The target is the addiction module toxin RelE, and the binder is a minibinder of 65 residues.

Target sequence: MKYDLKIQKNAKKSLAKISEPFQTKIINKIYALANEPYYNTKKLTGREAYRIRIGSYRVIYEINDNELIILVISIGHRKNIYSR

Starting binder sequence: MEPTREQTRRFARRFRRVARRQGVSPSDARRLAAAGAAKRRIFADMDPVKIGRLLAELLILRHRQ

Predicted starting complex, target first:
Amino acid sequence: MKYDLKIQKNAKKSLAKISEPFQTKIINKIYALANEPYYNTKKLTGREAYRIRIGSYRVIYEINDNELIILVISIGHRKNIYSR
Amino acid sequence: MEPTREQTRRFARRFRRVARRQGVSPSDARRLAAAGAAKRRIFADMDPVKIGRLLAELLILRHRQ
Repeated sequence: MKYDLKIQKNAKKSLAKISEPFQTKIINKIYALANEPYYNTKKLTGREAYRIRIGSYRVIYEINDNELIILVISIGHRKNIYSR
Repeated sequence: MEPTREQTRRFARRFRRVARRQGVSPSDARRLAAAGAAKRRIFADMDPVKIGRLLAELLILRHRQ
């Protein structure tokens, strides 16, 4: 079953600032989530969210299995994306 | 894989629609669409309408920042 992929505006803004070759690699990984949202992913502790790695970059996303939606919440360098 | 002429037209139409809705000038839209078409070749297996929307949004955001 293929999920519908949605990317939040702030995640798009972050993605737009990322230079090649990483921007292309991130886009490919995000589109692959639509087919296999749980493949090679890690559930974040204390959150209903998941992350995937692309080099030093991370994509944080949510999976809605009822609506078959993947929502990309943030994209960024690992040292910036886990700030709390 | 090379995109077909039909896929190229669908990509370009979606790209220009996004640019028009965001108030990008015709000359900037042409310049960004050319950059998008070159970048689109990397994503030849993706649906041309979906990748056209995404690349337009990303290139316009980068242009304005």

Every structure and every effect on binding below was computed by a structure prediction model, from how it scored the interface; nothing was measured.

In round 1, introducing L54W into the binder was predicted to lower its affinity for the target sharply. Leu54 sits on the binder's third helix, where it packed against the target's Ile7, Ile27 and Tyr31, a greasy patch with one aromatic ring. With Trp54 the model no longer settled on a reliable placement, so no new contacts can be read. Tryptophan is also hydrophobic, so the likelier problem is its size. The starting design stayed as the reference.

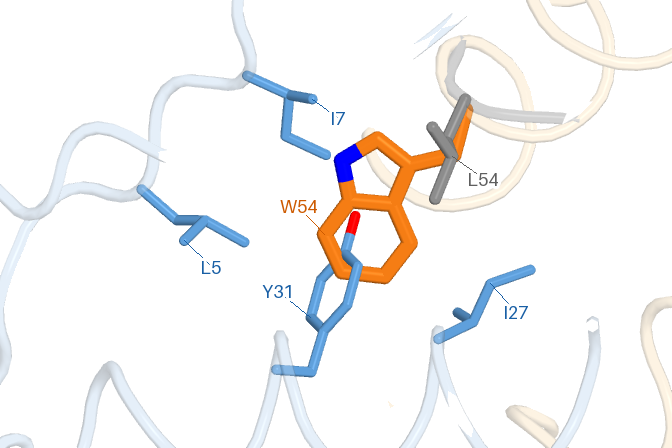
L54W, with the old side chain in gray, the new one in orange and the target's Leu5, Ile7, Ile27 and Tyr31 in blue; the variant is laid onto the earlier design's pose. In every panel, a dashed line is a polar contact in that particular model; some don't hold up in repeat predictions, and the text doesn't count them.

In round 2, the K50E form of the binder was predicted to grip the target about as tightly as the reference. Lys50, near the start of the third helix, made only a light contact with the target's Tyr31, and Glu50 made a similarly light one. The charge was reversed, but the modelled contact hardly changed, which fits the flat result. The replacement was not carried forward.

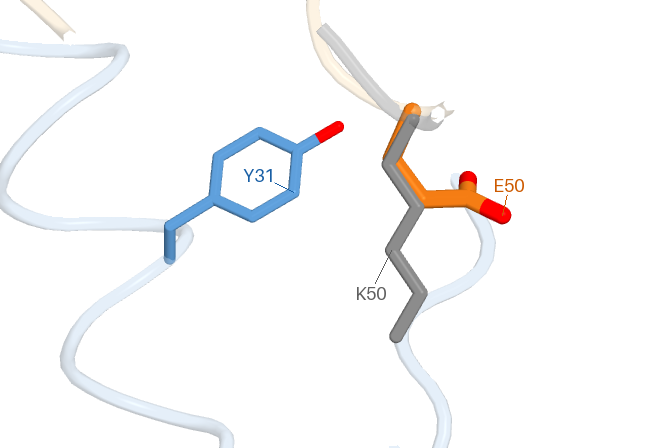
K50E beside the target's Tyr31.

In round 3, our model estimated that K39Y together with K50M greatly diminished binding. Lys39, on the second helix, had formed a salt bridge with the target's Glu20 and a hydrogen bond to its Gln23. Tyrosine carries no positive charge to offer Glu20, which may explain part of the loss. Met50 came in at the same time, however, and the variant had no dependable pose, so the two effects cannot be separated. The reference was kept.

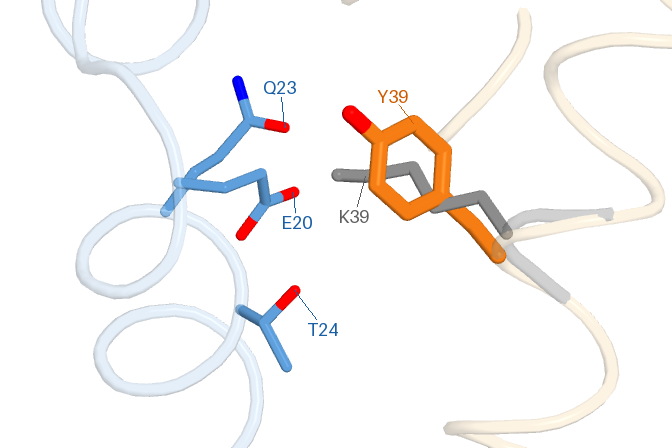
K39Y near the target's Glu20, Gln23 and Thr24, with the variant laid onto the earlier design's pose.

In round 4, I42N should, in silico, raise affinity for the target by a large margin. Residue 42 lies on the second helix, against the target's Thr24. Isoleucine packed there, and so did asparagine, so the contact partner stayed the same while the side chain turned from greasy to polar. A polar amide probably suits threonine's hydroxyl better than a purely hydrocarbon chain does. N42 was carried forward in the new reference.

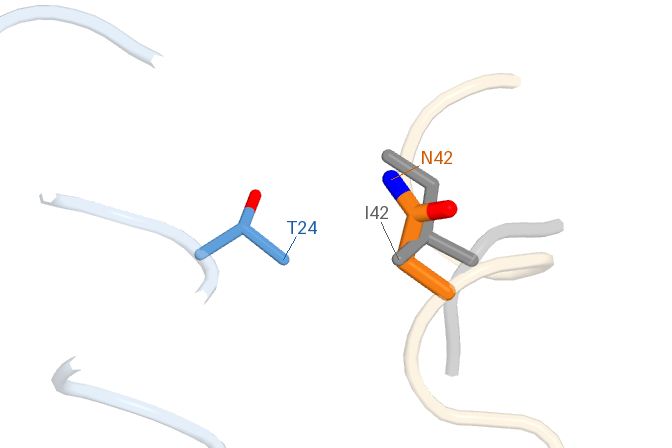
I42N facing the target's Thr24.

In round 5, in the variant with Q7R and R40F, the binder's hold on the target was predicted to be stronger, a plain gain. Residue 7 is on the first helix and residue 40 on the second, and neither touched the target steadily before or after. The contacts therefore do not explain the improvement, and the pair was not split, so neither replacement can claim it. Arg7 and Phe40 both joined the reference.

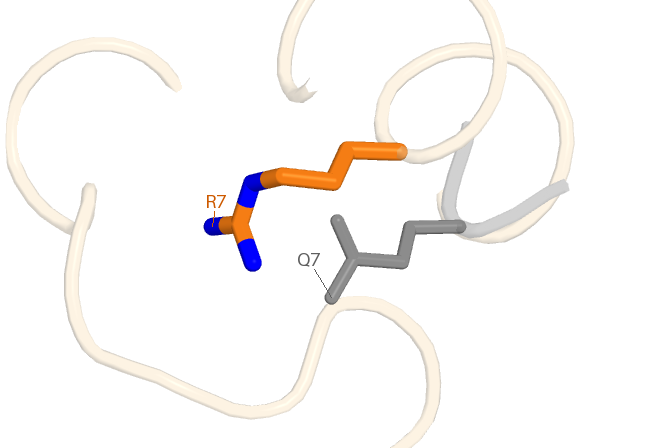
Q7R on the binder's first helix, with no target residue close enough to be drawn.

In round 6, introducing F43Y and I51M into the binder was predicted to lower its affinity for the target sharply. Phe43, in the loop after the second helix, packed on the target's Thr24, Ile27 and Asn28. Tyr43 kept all three and added a hydrogen bond to Thr24, while Met51, on the third helix, packed on Ile27 and Tyr31, where Ile51 had made only slight contact with Ile27. Against these gains, the binder's Asn42 lost its packing on Thr24. That loss may have mattered, but the contacts do not fully account for so large a drop. The reference stood.

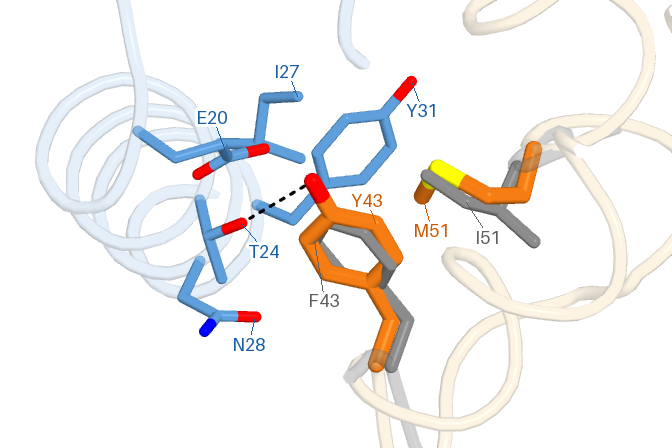
F43Y and I51M near the target's Glu20, Thr24, Ile27, Asn28 and Tyr31.

In round 7, the form of the binder with G23R and K50Q was predicted to grip the target much less tightly. Gly23 sits in a loop away from the target, and Lys50 still made its light contact with the target's Tyr31. No trustworthy pose emerged for the variant, so its contacts offer no reason, and the pair left open which replacement did the harm. Neither was kept.

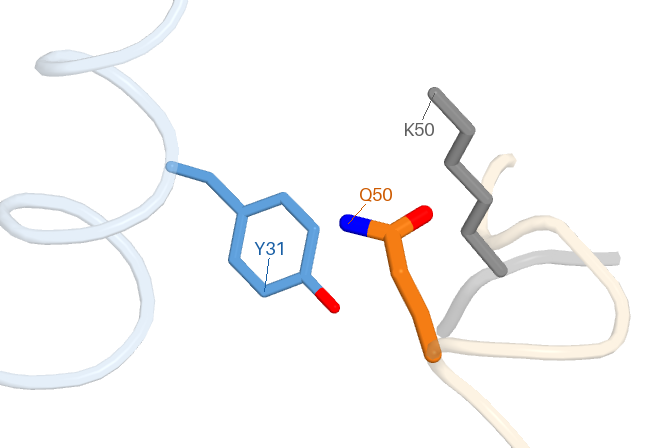
K50Q, from the pair with G23R, beside the target's Tyr31, with the variant laid onto the earlier design's pose.

In round 8, our model estimated that K50Q, now alone, greatly diminished binding. Gln50 was thus enough to produce a large predicted loss without Arg23. Glutamine is polar and not much different in size from lysine or glutamate, and Glu50 had looked neutral in the starting design. Loss of the positive charge therefore cannot be the whole story, and with no clear placement the cause stays unexplained. Lys50 remained in the reference.

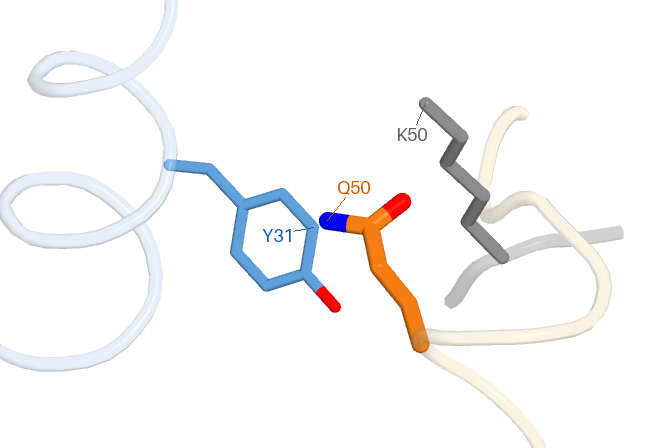
K50Q as a single replacement beside the target's Tyr31, with the variant laid onto the earlier design's pose.

In round 9, R7Q with A44P should, in silico, leave affinity for the target roughly unaltered. The first replacement restored the original Gln7; the second put proline into the loop after the second helix. Neither position touched the target steadily in either version, which fits the flat result, although two small opposing effects could also cancel. The reference kept Arg7 and Ala44.

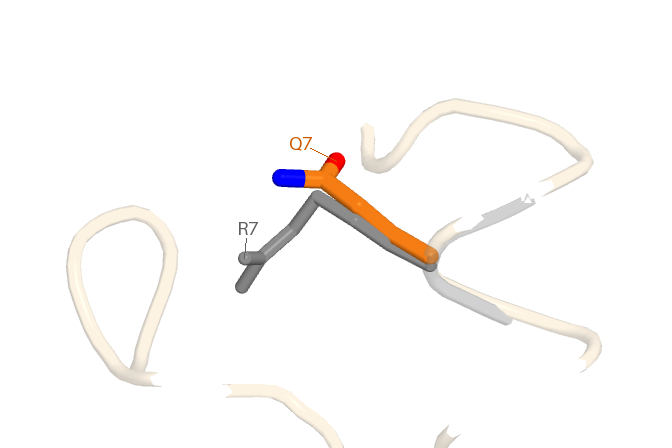
R7Q on the binder's first helix, with no target residue close enough to be drawn.

In round 10, in the variant with N42D and E57M, the binder's hold on the target was predicted to be much weaker. Asn42 had packed on the target's Thr24, and Glu57, on the third helix, had packed on Lys12 and formed a salt bridge with it. Methionine cannot supply the negative charge that Lys12 had been paired with, a plausible source of loss. Asp42 changed at the same time and the pose was unreliable, so its share is unknown. The reference was unchanged.

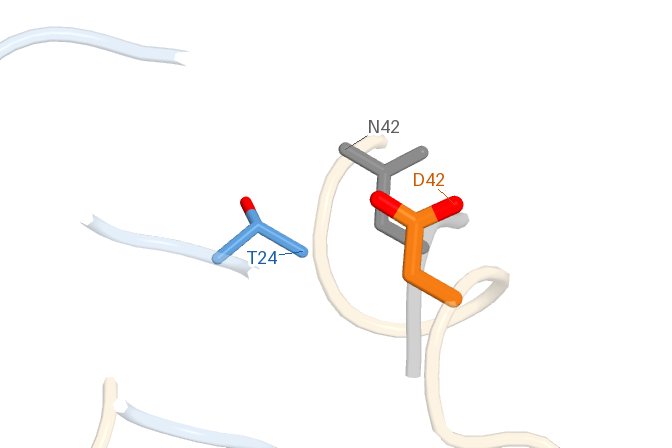
N42D near the target's Thr24.

In round 11, introducing F43M and R62L into the binder was predicted to lower its affinity for the target sharply. Met43 still packed on the target's Thr24 and Ile27 but lost Asn28. Residue 62, late in the third helix, made only marginal contacts: Ala16 and Ile18 with arginine, Ala16 and Lys17 with leucine. Elsewhere, the binder's Ile51 gained packing on Tyr31 while Asn42 lost Thr24. Methionine lacks the flat aromatic ring of phenylalanine, which may have cost coverage, but Leu62 could also have contributed. Both were dropped.

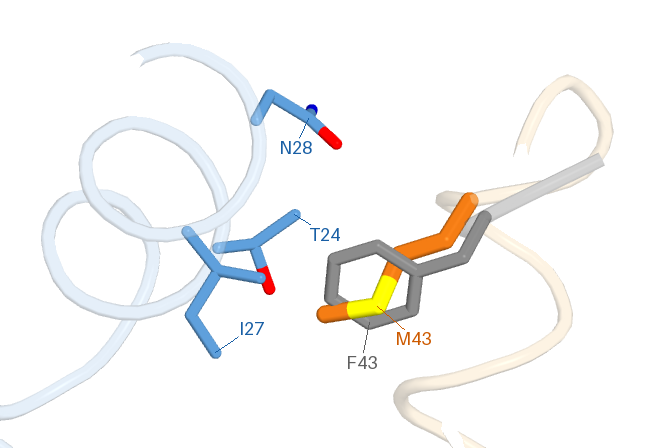
F43M against the target's Thr24, Ile27 and Asn28.

In round 12, the form of the binder with L54F and R62V was predicted to grip the target much less tightly. Leu54 was packing on the target's Ile27 and Tyr31, and Arg62 lay lightly against Ala16 and Ile18. The model gave no reliable placement for Phe54 or Val62. Phenylalanine, like the tryptophan tried earlier, is bulkier than leucine, so crowding is again a reasonable suspicion, though Val62 clouds it. The reference kept Leu54 and Arg62.

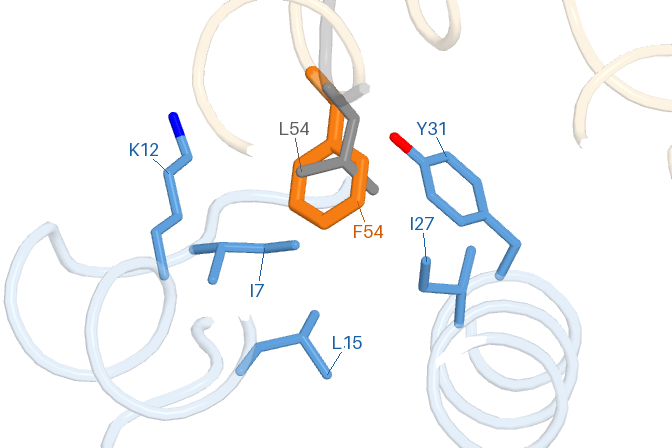
L54F near the target's Ile7, Lys12, Leu15, Ile27 and Tyr31.

In round 13, our model estimated that A44P with M46L boosted binding, a plain gain. Both sit in the loop between the second and third helices. Pro44, like Ala44, had no steady target contact. Met46 had packed on the target's Ile27 and Tyr31; Leu46 kept only Tyr31. Fewer contacts do not explain a gain. Pro44 had looked neutral beside R7Q, which hints that Leu46 matters, but neither was tested alone here. Both entered the new reference.

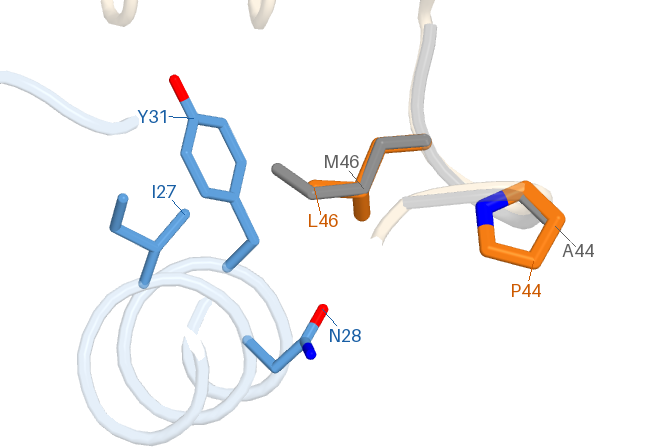
A44P and M46L near the target's Ile27, Asn28 and Tyr31.

In round 14, L55W should, in silico, lower affinity for the target by a large margin. Leu55, on the third helix, only grazed the target's Ile27; Trp55 packed on it fully, and the binder's Ile51 gained Tyr31. In exchange, Lys39 lost its hydrogen bond to Gln23, Asn42 its packing on Thr24, and Phe43 its packing on Ile27. The large side chain probably displaced better-placed neighbors. Leu55 stayed.

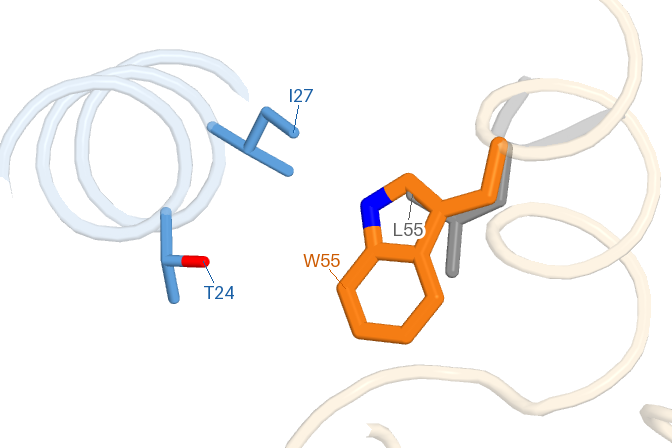
L55W near the target's Thr24 and Ile27.

In round 15, in the variant with F43H and L61E, the binder's hold on the target was predicted to be much weaker. His43 kept Thr24 but lost Ile27 and Asn28. Glu61, on the third helix, kept Lys13 and Ala16 but lost its packing on Lys12, despite the opposite charge. Ile51 gained Ile27 and Tyr31, and Leu54 gained Lys12, while Asn42 lost Thr24 and Leu46 lost Tyr31. Both new side chains are more polar than those they replaced, which may have weakened greasy packing, but their shares cannot be divided. The reference held.

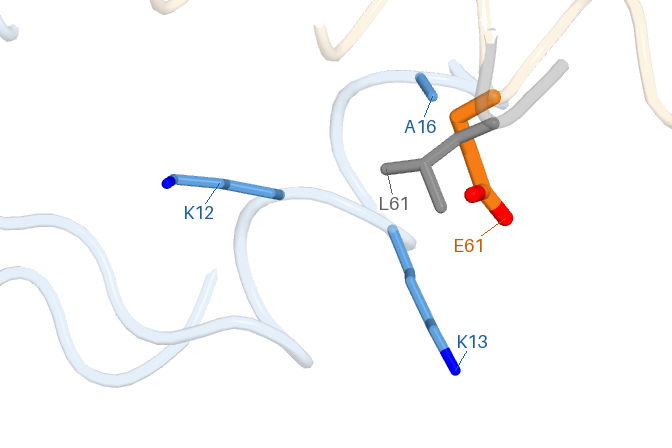
L61E near the target's Lys12, Lys13 and Ala16.

In round 16, introducing L61I into the binder was predicted to keep its affinity for the target about the same. Ile61 packed on the target's Lys12, Lys13 and Ala16, just as Leu61 had. The two side chains are equally greasy and alike in size, which fits the result. Leu61 was retained.

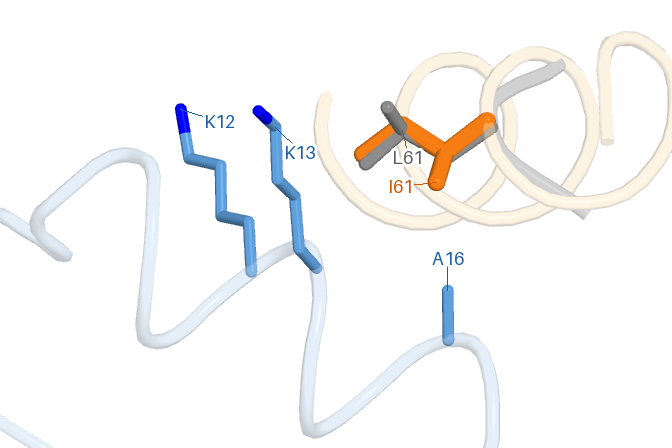
L61I against the target's Lys12, Lys13 and Ala16.

The best design overall was therefore the reference set in round 13, carrying Q7R, R40F, I42N, A44P and M46L. Its binding was predicted to be far stronger than the starting design's.

Final binder sequence: MEPTRERTRRFARRFRRVARRQGVSPSDARRLAAAGAAKFRNFPDLDPVKIGRLLAELLILRHRQ

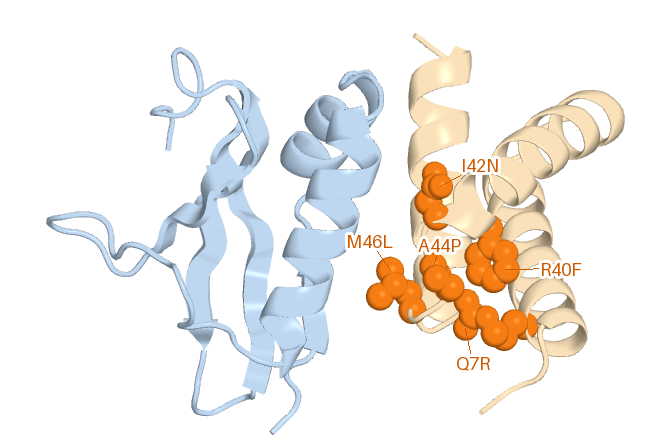
The whole final complex, with the target in pale blue, the binder in pale orange and the side chains that differ from the start as orange spheres.

For this target, the predictions favor a binder that matches charge at the edges and packs a fitted greasy surface between them. Lys39 pairs with the target's Glu20 and Glu57 with its Lys12; replacements that removed either charge scored far worse, though always alongside a second change. Position 42 favors asparagine over isoleucine against Thr24, the clearest single gain; aspartate there was never tested alone.

Position 43 favors phenylalanine over Thr24, Ile27 and Asn28. Tyrosine, methionine and histidine all came with large predicted losses, each with a partner replacement. Leucine at 54 suits Ile7, Ile27 and Tyr31, and larger aromatic side chains are best avoided there, as is tryptophan at 55. Position 61 accepts leucine or isoleucine, while glutamate is doubtful. Leucine at 46 is a reasonable choice facing Tyr31, with its separate effect unproven. Lysine at 50 is the safer choice, since glutamine alone scored far worse for reasons the contacts do not show. Finally, the gain with Arg7 and Phe40 is a reminder that positions away from the target can accompany better predictions without revealing why.